# Antibody Fv design against an unannotated Actinomycetes protein

The target is an unannotated protein from an Actinomycetes bacterium, possibly a single domain of it.

Target sequence (residues written without a prefix): MDIDAVTGDRRAAASIQIETRGALNDVDEIAGIPGVDLLFVGPLDLSYALGIPRQFDHPEFLDALDTVITAGRKAGVPTGILAPTVDAARAYRARGFQFIALSSDSVLLATTIQASVAALTADEQ

Starting Fv (heavy chain H: and light chain L:, each numbered sequentially): VH: QVQLQQSGAELARPGASVKLSCKASGYTFTDHGMQWLKQRPGQGLEWIGAIFISANLPKFTQKFKDKATLTADKSSTTAYMQLSSLASEDSAVYYCARRRPKDKAFAYWGQGTTLTVSS VL: QAVVTQESALTTSPGETVTLTCRSSTGAVTDDHYANWVQEKPDHLFTGLIGGTSTRLPGVPARFSGSLIGDKAALIITGAQTEDEAIYFCALHYGGAWVFGGGTKLTVL

The predicted pose of the binder on its target:
Amino acid sequence: MDIDAVTGDRRAAASIQIETRGALNDVDEIAGIPGVDLLFVGPLDLSYALGIPRQFDHPEFLDALDTVITAGRKAGVPTGILAPTVDAARAYRARGFQFIALSSDSVLLATTIQASVAALTADEQ
Amino acid sequence: QVQLQQSGAELARPGASVKLSCKASGYTFTDHGMQWLKQRPGQGLEWIGAIFISANLPKFTQKFKDKATLTADKSSTTAYMQLSSLASEDSAVYYCARRRPKDKAFAYWGQGTTLTVSS
Amino acid sequence: QAVVTQESALTTSPGETVTLTCRSSTGAVTDDHYANWVQEKPDHLFTGLIGGTSTRLPGVPARFSGSLIGDKAALIITGAQTEDEAIYFCALHYGGAWVFGGGTKLTVL
Repeated sequence: MDIDAVTGDRRAAASIQIETRGALNDVDEIAGIPGVDLLFVGPLDLSYALGIPRQFDHPEFLDALDTVITAGRKAGVPTGILAPTVDAARAYRARGFQFIALSSDSVLLATTIQASVAALTADEQ
Repeated sequence: QVQLQQSGAELARPGASVKLSCKASGYTFTDHGMQWLKQRPGQGLEWIGAIFISANLPKFTQKFKDKATLTADKSSTTAYMQLSSLASEDSAVYYCARRRPKDKAFAYWGQGTTLTVSS
Repeated sequence: QAVVTQESALTTSPGETVTLTCRSSTGAVTDDHYANWVQEKPDHLFTGLIGGTSTRLPGVPARFSGSLIGDKAALIITGAQTEDEAIYFCALHYGGAWVFGGGTKLTVL
């Protein structure tokens, strides 16, 4: 959602979410609209829109990411994506995304799982 | 099959407004934007702009940004173009068209709506 | 501010190969311009022929092909037919906007 709603409601109208098949199909033209400052991908929603939910290694999903990155480059508009882990963030940056948002929920879950595994392993009696 | 059915001919006076429609069928309406074009007699085609329906975003050339308003109604799968402050140079045939995503081909065309602006 | 320029008119004969060209005022036409070719026949009947420089649309006769030739986009009609007499428009994509050429009137005698 719009960060401005939390910190002072500056619309992220300049940030366009590419999370539907229609937005993906139109991304080159959308990137050219004056005032569009960022093309942002929510990978979960995009995967559902493509009919391959949660299949983030699927060739169609990766092709869609490349389509967005290419559209942004041609228009001089940066591209961003949500990453659930540091490893995903590295992969997305290497692919060409300039803005990587790390999910705080994903970080908390990973930390909790690691702590739980460590506790369980230490208690093997 | 994809079909684009445009509204009928319009006769208007200078200074009036007119709203043209383009009814789409044969595909998922929100998966594709709708293009609008103008053709005056003896002149070529002129791209007015598009409405990117899923994002609910219009785009216009600079020439048309204060002349045209592009909207769409998802429930009726109809795109609209309103032309305001009509003048004689607005007399033309107006087309809606839909493109294919990857090759961007203008593959599907409406039959055109003739607008005549006369005093 | 881009201008797309086409021949105003060309004449050919049935069975001949004719090439229509499409020039950009901004420099060489590339695949990033997604060159389009559209046919207009009488009573404002528009038919898409080619998109993405060279991709022929379904139902378009095989005699129509698109390519880049030098710094221009080209529509090539190999073995022109009398029914190919029409006006042919090209369009080029410029960062989210489209510019159409003035059209080429093809006469087939």

All structures and binding outcomes here are computed predictions, with no affinity measurements behind them.

## CDR-L3 and CDR-H3

The first mutant is L:H93F, in CDR-L3, where the histidine only grazes D28 and E29 on a target helix. This variant is predicted to bind more avidly than the starting sequence. The phenylalanine rests against both acidic residues, while H:Q35 gains a hydrogen bond to E29 and H:K104 loses its salt bridge to it. A larger, nonpolar ring probably covers the aliphatic parts of these side chains better. The mutant becomes the parent sequence.

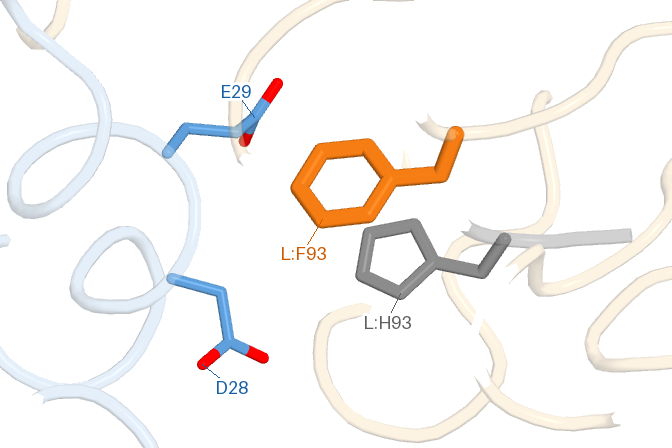
L:H93F beside target D28 and E29, with the old side chain in gray, the new one in orange and target residues in blue. Throughout, dashed lines are the polar contacts of just the one model drawn; the text counts only contacts that most of the models share.

Further along the loop, L:G95V replaces a glycine that makes faint contact with G32. The substitution seems to enhance predicted affinity. Valine reaches A75, suggesting that it fills a small nonpolar space that glycine leaves empty. It is carried forward with L:F93.

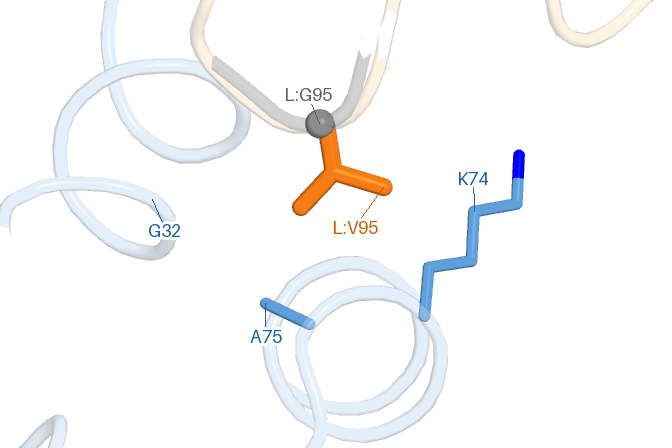
L:G95V with target G32, K74 and A75.

In CDR-H3, H:K104R exchanges a lysine that lies against D28 and forms a salt bridge with it. The modelled result is a loss of binding relative to the parent sequence. Arginine makes the same contacts, so they do not explain the difference. Lysine stays.

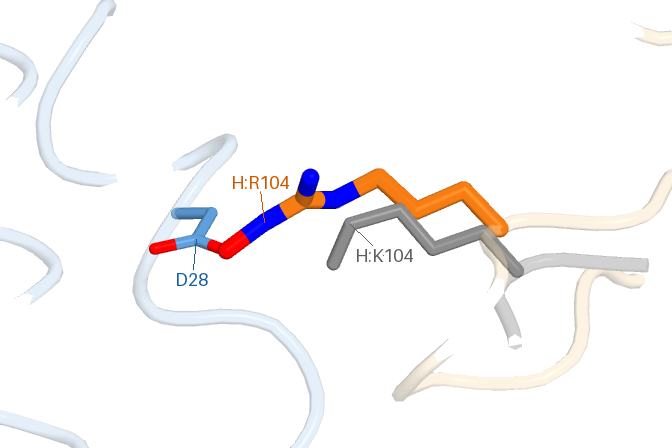
H:K104R next to target D28.

H:P101M/L:V95I alters the CDR-H3 proline that rests on N25 and the valine that meets A75. Adding this pair is expected to make binding much weaker. Methionine still touches N25, and isoleucine reaches K74 as well as A75. Losing proline may loosen the loop, or isoleucine may crowd its site, but the effects cannot be separated. Neither is kept.

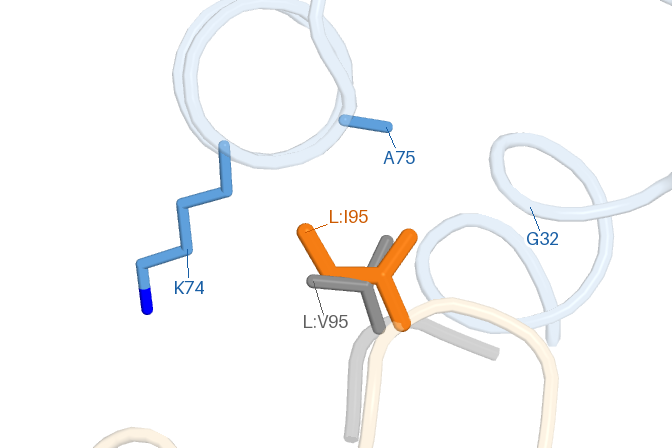
L:V95I with target G32, K74 and A75.

## Residues facing N25, D28 and E29

L:Y34L/L:F93V swaps out the CDR-L1 tyrosine, here in light contact with D28 and K74, and the phenylalanine covering D28 and E29. The variant is predicted to bind far less avidly than the parent sequence. Neither new residue holds a steady contact, and H:K104 no longer lies closely against D28. The smaller side chains probably leave this patch uncovered, and both rings are retained.

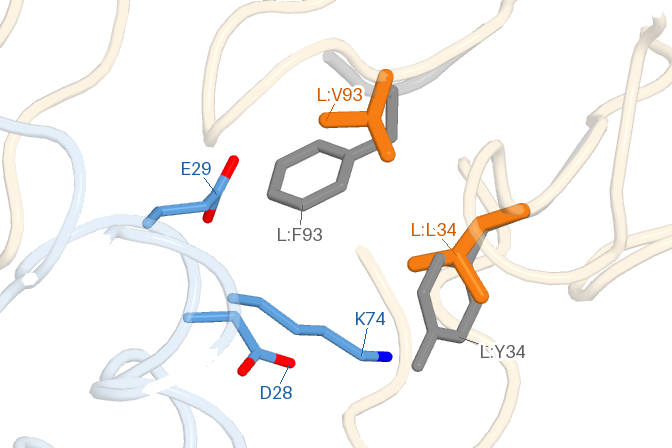
L:F93V and L:Y34L with target D28, E29 and K74.

H:D31T/H:P101Y changes a CDR-H1 aspartate that leans on R21 and hydrogen-bonds through its backbone to N25, along with the proline beside N25. The pair seems to diminish predicted affinity sharply and is set aside. The new residues keep all of these contacts, leaving the cause unclear. Removing a negative charge near R21 and freeing the CDR-H3 backbone are both plausible costs.

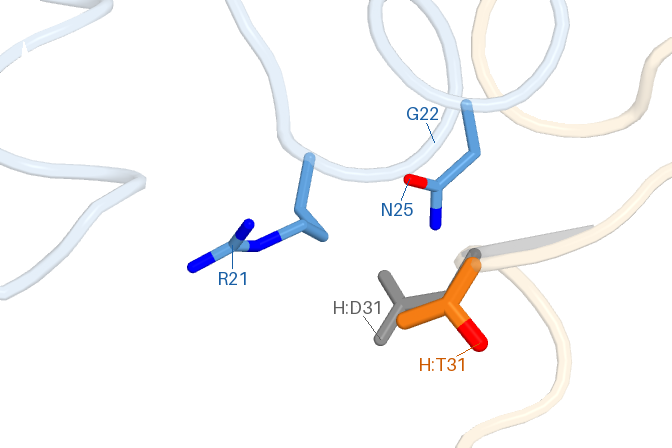
H:D31T with target R21, G22 and N25.

L:Y34H/L:F93K returns to the tyrosine near D28 and K74 and the phenylalanine over D28 and E29. Computed binding falls below that of the parent sequence, which stays unchanged. Histidine has no steady partner, and lysine touches D28 without forming a salt bridge. H:Q35 loses its bond to E29, and the contacts of H:S54 and H:K59 rearrange. A positive charge near these acids apparently does not make up for the loss of the two original rings.

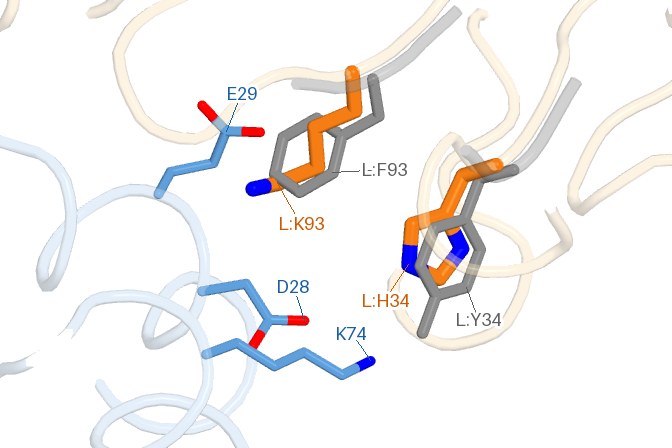
L:F93K and L:Y34H with target D28, E29 and K74.

L:F93L changes only the phenylalanine that covers D28 and E29. This substitution is expected to make binding weaker. Leucine just brushes E29, although L:D32 settles against K74. Since leucine is also hydrophobic, the broad, flat shape of phenylalanine appears to matter, and it remains in place.

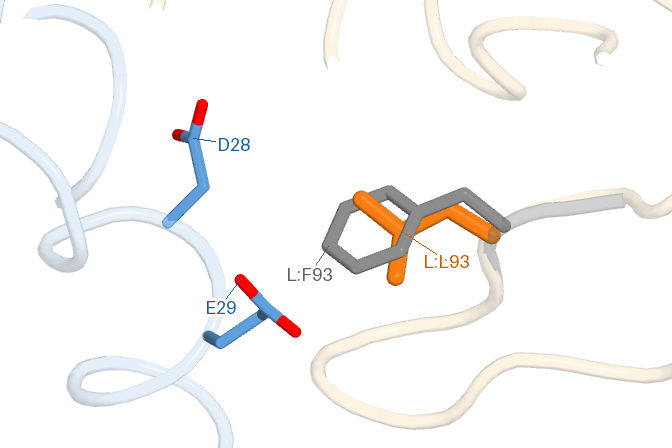
L:F93L beside target D28 and E29.

H:R99Y replaces the CDR-H3 arginine that forms a salt bridge with E29. The variant is predicted to bind less avidly than the parent sequence. Tyrosine hardly reaches E29, and H:K104 loses its hold on D28, salt bridge included. L:Y34 moves onto D28 and H:H32 onto N25, but these contacts seem a poor trade for the charge pairs. Arginine is kept.

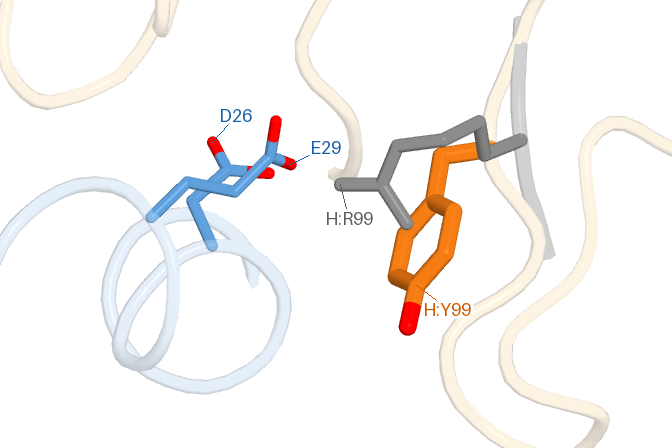
H:R99Y with target D26 and E29.

## CDR-H2 and the neighboring loops

H:F52V shrinks a CDR-H2 residue that spans D26, E29, I30 and I33. It seems to leave predicted affinity intact. Valine keeps only D26 and I30. Hydrogen bonds from H:Q35 and L:W98 to E29 and from H:S54 to T20 disappear, while H:S54 and H:R99 find the backbones of A23 and N25, and H:K59 closes on G32. These adjustments may offset the smaller side chain. With no gain, the parent sequence keeps phenylalanine.

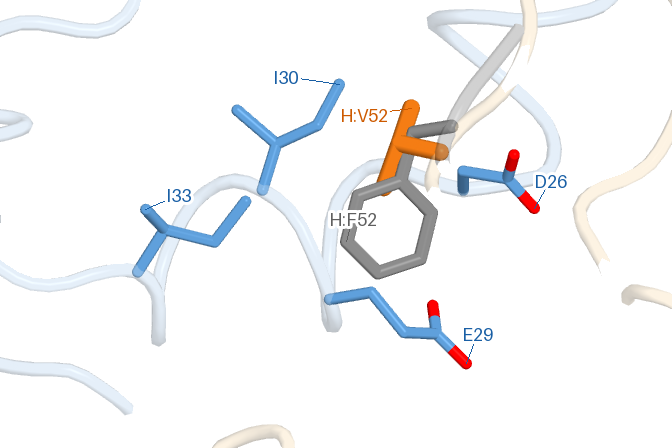
H:F52V with target D26, E29, I30 and I33.

H:G33L/L:D32V replaces a CDR-H1 glycine whose backbone hydrogen-bonds to D26 and a CDR-L1 aspartate that forms a salt bridge with K74. The modelled result is a large loss relative to the parent sequence. Leucine presses on D26, E29 and I30 without the backbone bond, and valine has no stable contact. The Fv shifts on the target, pulling H:D31 away from R21 and N25. Added bulk and the missing charge pair could both contribute, and neither substitution is kept.

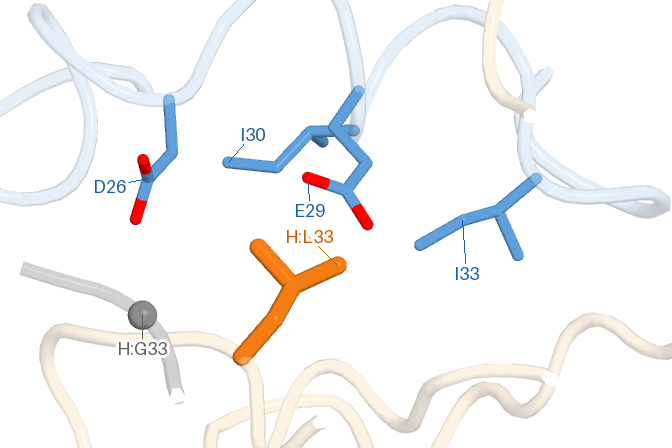
H:G33L with target D26, E29, I30 and I33.

H:A55L/H:P58T changes two CDR-H2 residues that only skim the target, alanine at I30 and proline at I33. Adding the pair is expected to make binding tighter. Leucine nestles against A23 and I30, threonine remains marginal at I33, and L:D32 draws closer to K74. Better hydrophobic coverage by leucine is a plausible reason, though replacing proline could also help the loop, and neither is tested alone. Both enter the parent sequence.

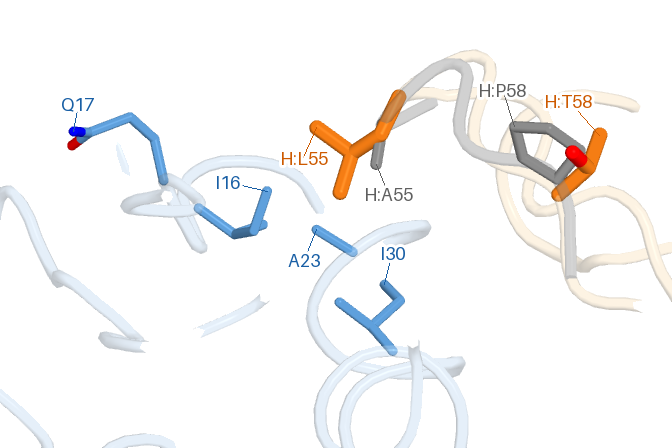
H:A55L and H:P58T with target I16, Q17, A23 and I30.

H:L55V/L:Y34W alters that leucine at A23 and I30, together with the tyrosine, which now hydrogen-bonds to K74. The variant is predicted to bind about as well as the parent sequence. Valine keeps both of leucine's partners, while tryptophan only grazes K74. Unless opposing effects cancel, this suggests that a smaller aliphatic residue suffices at H:55 and that the tyrosine's hydrogen bond is dispensable. The parent sequence is unchanged.

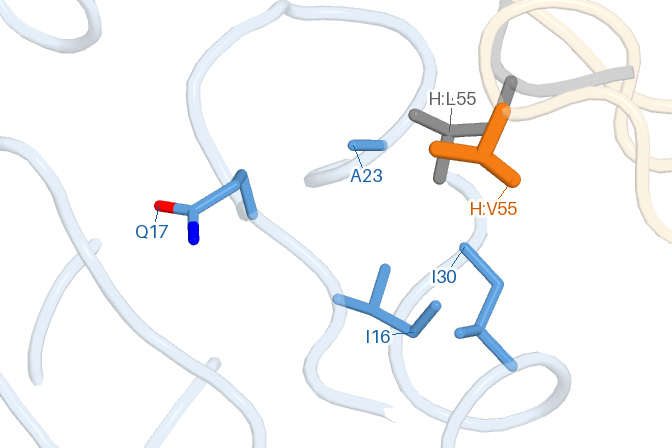
H:L55V with target I16, Q17, A23 and I30.

H:D31G/H:L57Y replaces the aspartate at R21 and N25 and a CDR-H2 leucine lying against I16 and I33. The pair seems to diminish predicted affinity greatly and is dropped. Glycine keeps the backbone bond to N25 but loses R21, while tyrosine still meets both isoleucines. As in the earlier mutant with threonine at H:31, the acid beside R21 is gone, but a poor fit of tyrosine could equally be responsible.

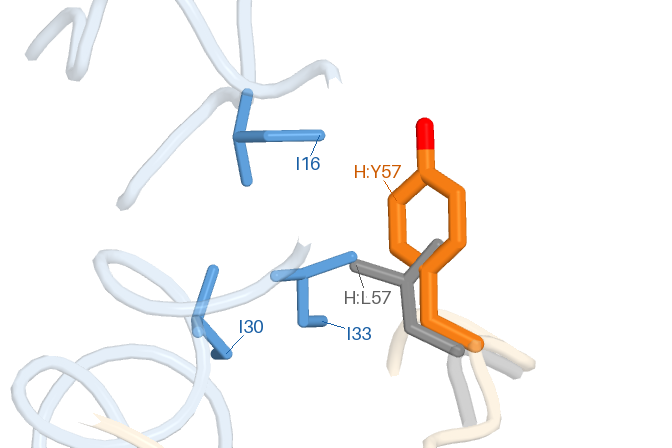
H:L57Y with target I16, I30 and I33.

## CDR-H1 around D26

H:G33K changes only the glycine whose backbone bonds to D26. Computed binding shows a large loss against the parent sequence. Lysine preserves that bond, touches D26 and E29, and even forms a salt bridge with E29. However, H:Q35 loses its bond to E29, H:K104 its close fit to D28, and L:Y34 its bond to K74. A side chain here probably disrupts the surrounding interface even when its charge suits the target, so glycine stays.

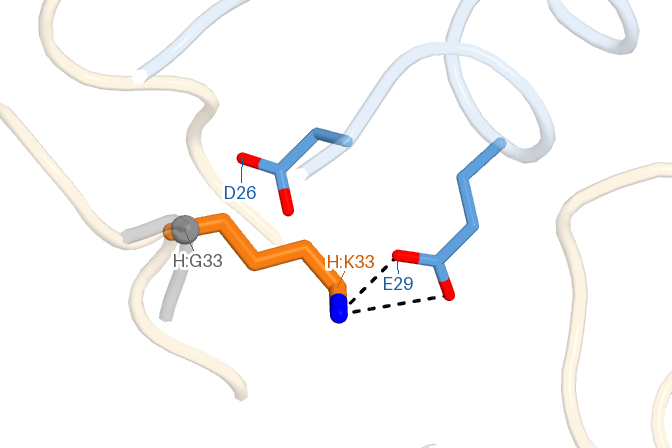
H:G33K beside target D26 and E29.

H:G33R/H:P101K places basic residues at the glycine bonded to D26 and the proline resting on N25. Adding them is expected to make binding much weaker, and they are not kept. The complex cannot be modelled with confidence, so no new contacts can be assigned. The outcome fits a lack of room at H:33, although the proline substitution may share responsibility.

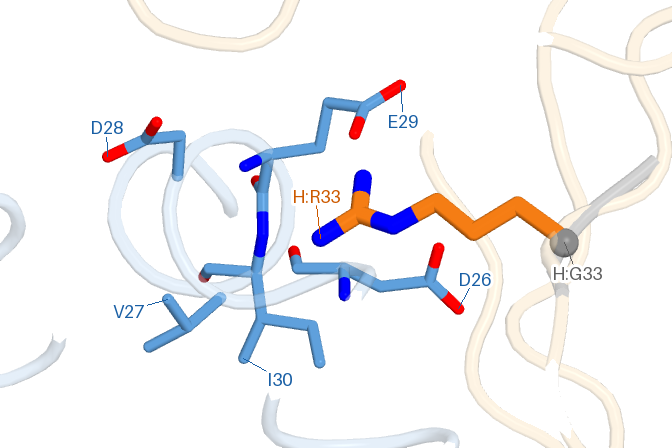
H:G33R laid onto the pose of the parent sequence, with target D26, V27, D28, E29 and I30.

H:H32Q/H:I53E changes a CDR-H1 histidine lightly touching N25 and D26 and a CDR-H2 isoleucine at the edge of D26. The variant is predicted to bind less avidly than the parent sequence. Glutamine stays peripheral and glutamate finds no steady partner. H:R99 gains a salt bridge to D26, while H:S54 loses its bond to T20. Repulsion between the new glutamate and D26 is one possible cause, but the pair does not isolate it. Neither is carried forward.

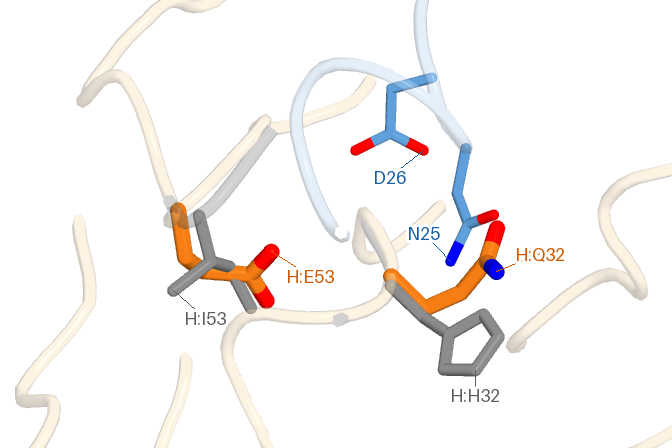
H:H32Q and H:I53E with target N25 and D26.

## The complete interface

The best design overall carries H:A55L/H:P58T/L:H93F/L:G95V. It is predicted to bind far better than the starting Fv, and its interface is modelled with confidence.

Final Fv: VH: QVQLQQSGAELARPGASVKLSCKASGYTFTDHGMQWLKQRPGQGLEWIGAIFISLNLTKFTQKFKDKATLTADKSSTTAYMQLSSLASEDSAVYYCARRRPKDKAFAYWGQGTTLTVSS VL: QAVVTQESALTTSPGETVTLTCRSSTGAVTDDHYANWVQEKPDHLFTGLIGGTSTRLPGVPARFSGSLIGDKAALIITGAQTEDEAIYFCALFYVGAWVFGGGTKLTVL

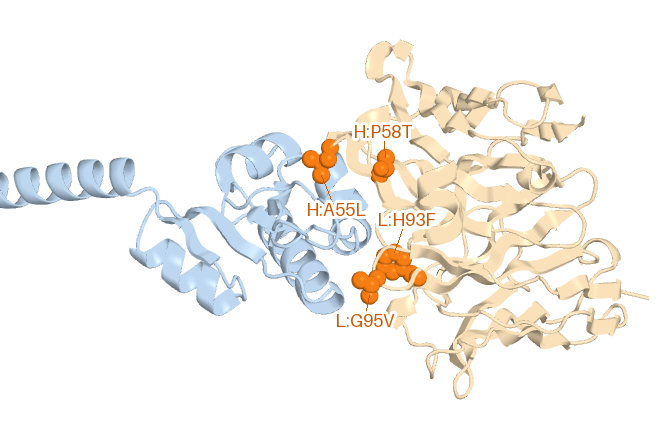
The whole final complex, with the target in pale blue, the binder in pale orange and side chains that differ from the start as orange spheres.

## What the target wants from a binder

The predictions favor a binder that meets the acidic helix with well-placed charges and close nonpolar cover. H:R99 pairs with E29 and H:K104 with D28, and lysine is preferred to arginine at H:104. H:Q35 adds a hydrogen bond to E29. Phenylalanine at L:93 covers both acids and is predicted to outperform histidine and leucine.

Around that center, the models favor hydrophobic side chains: valine at L:95 against A75, leucine or valine at H:55 against A23 and I30, and leucine at H:57 against I16 and I33. H:52 accepts phenylalanine or valine, and L:34 appears to tolerate tryptophan as well as tyrosine. H:S54 and H:K59 supply hydrogen bonds to T20 and the backbone of G32.

Glycine is favored at H:33, where the backbone meets D26 and every mutant with a side chain is predicted to bind much more weakly. Keeping H:D31 by R21, H:P101 by N25 and L:D32 by K74 is also prudent, though these are changed only in paired substitutions. The predictions argue against bulk at H:33, against losing the ring at L:93 or the charge at H:99, and against adding basic residues simply because the target surface is acidic.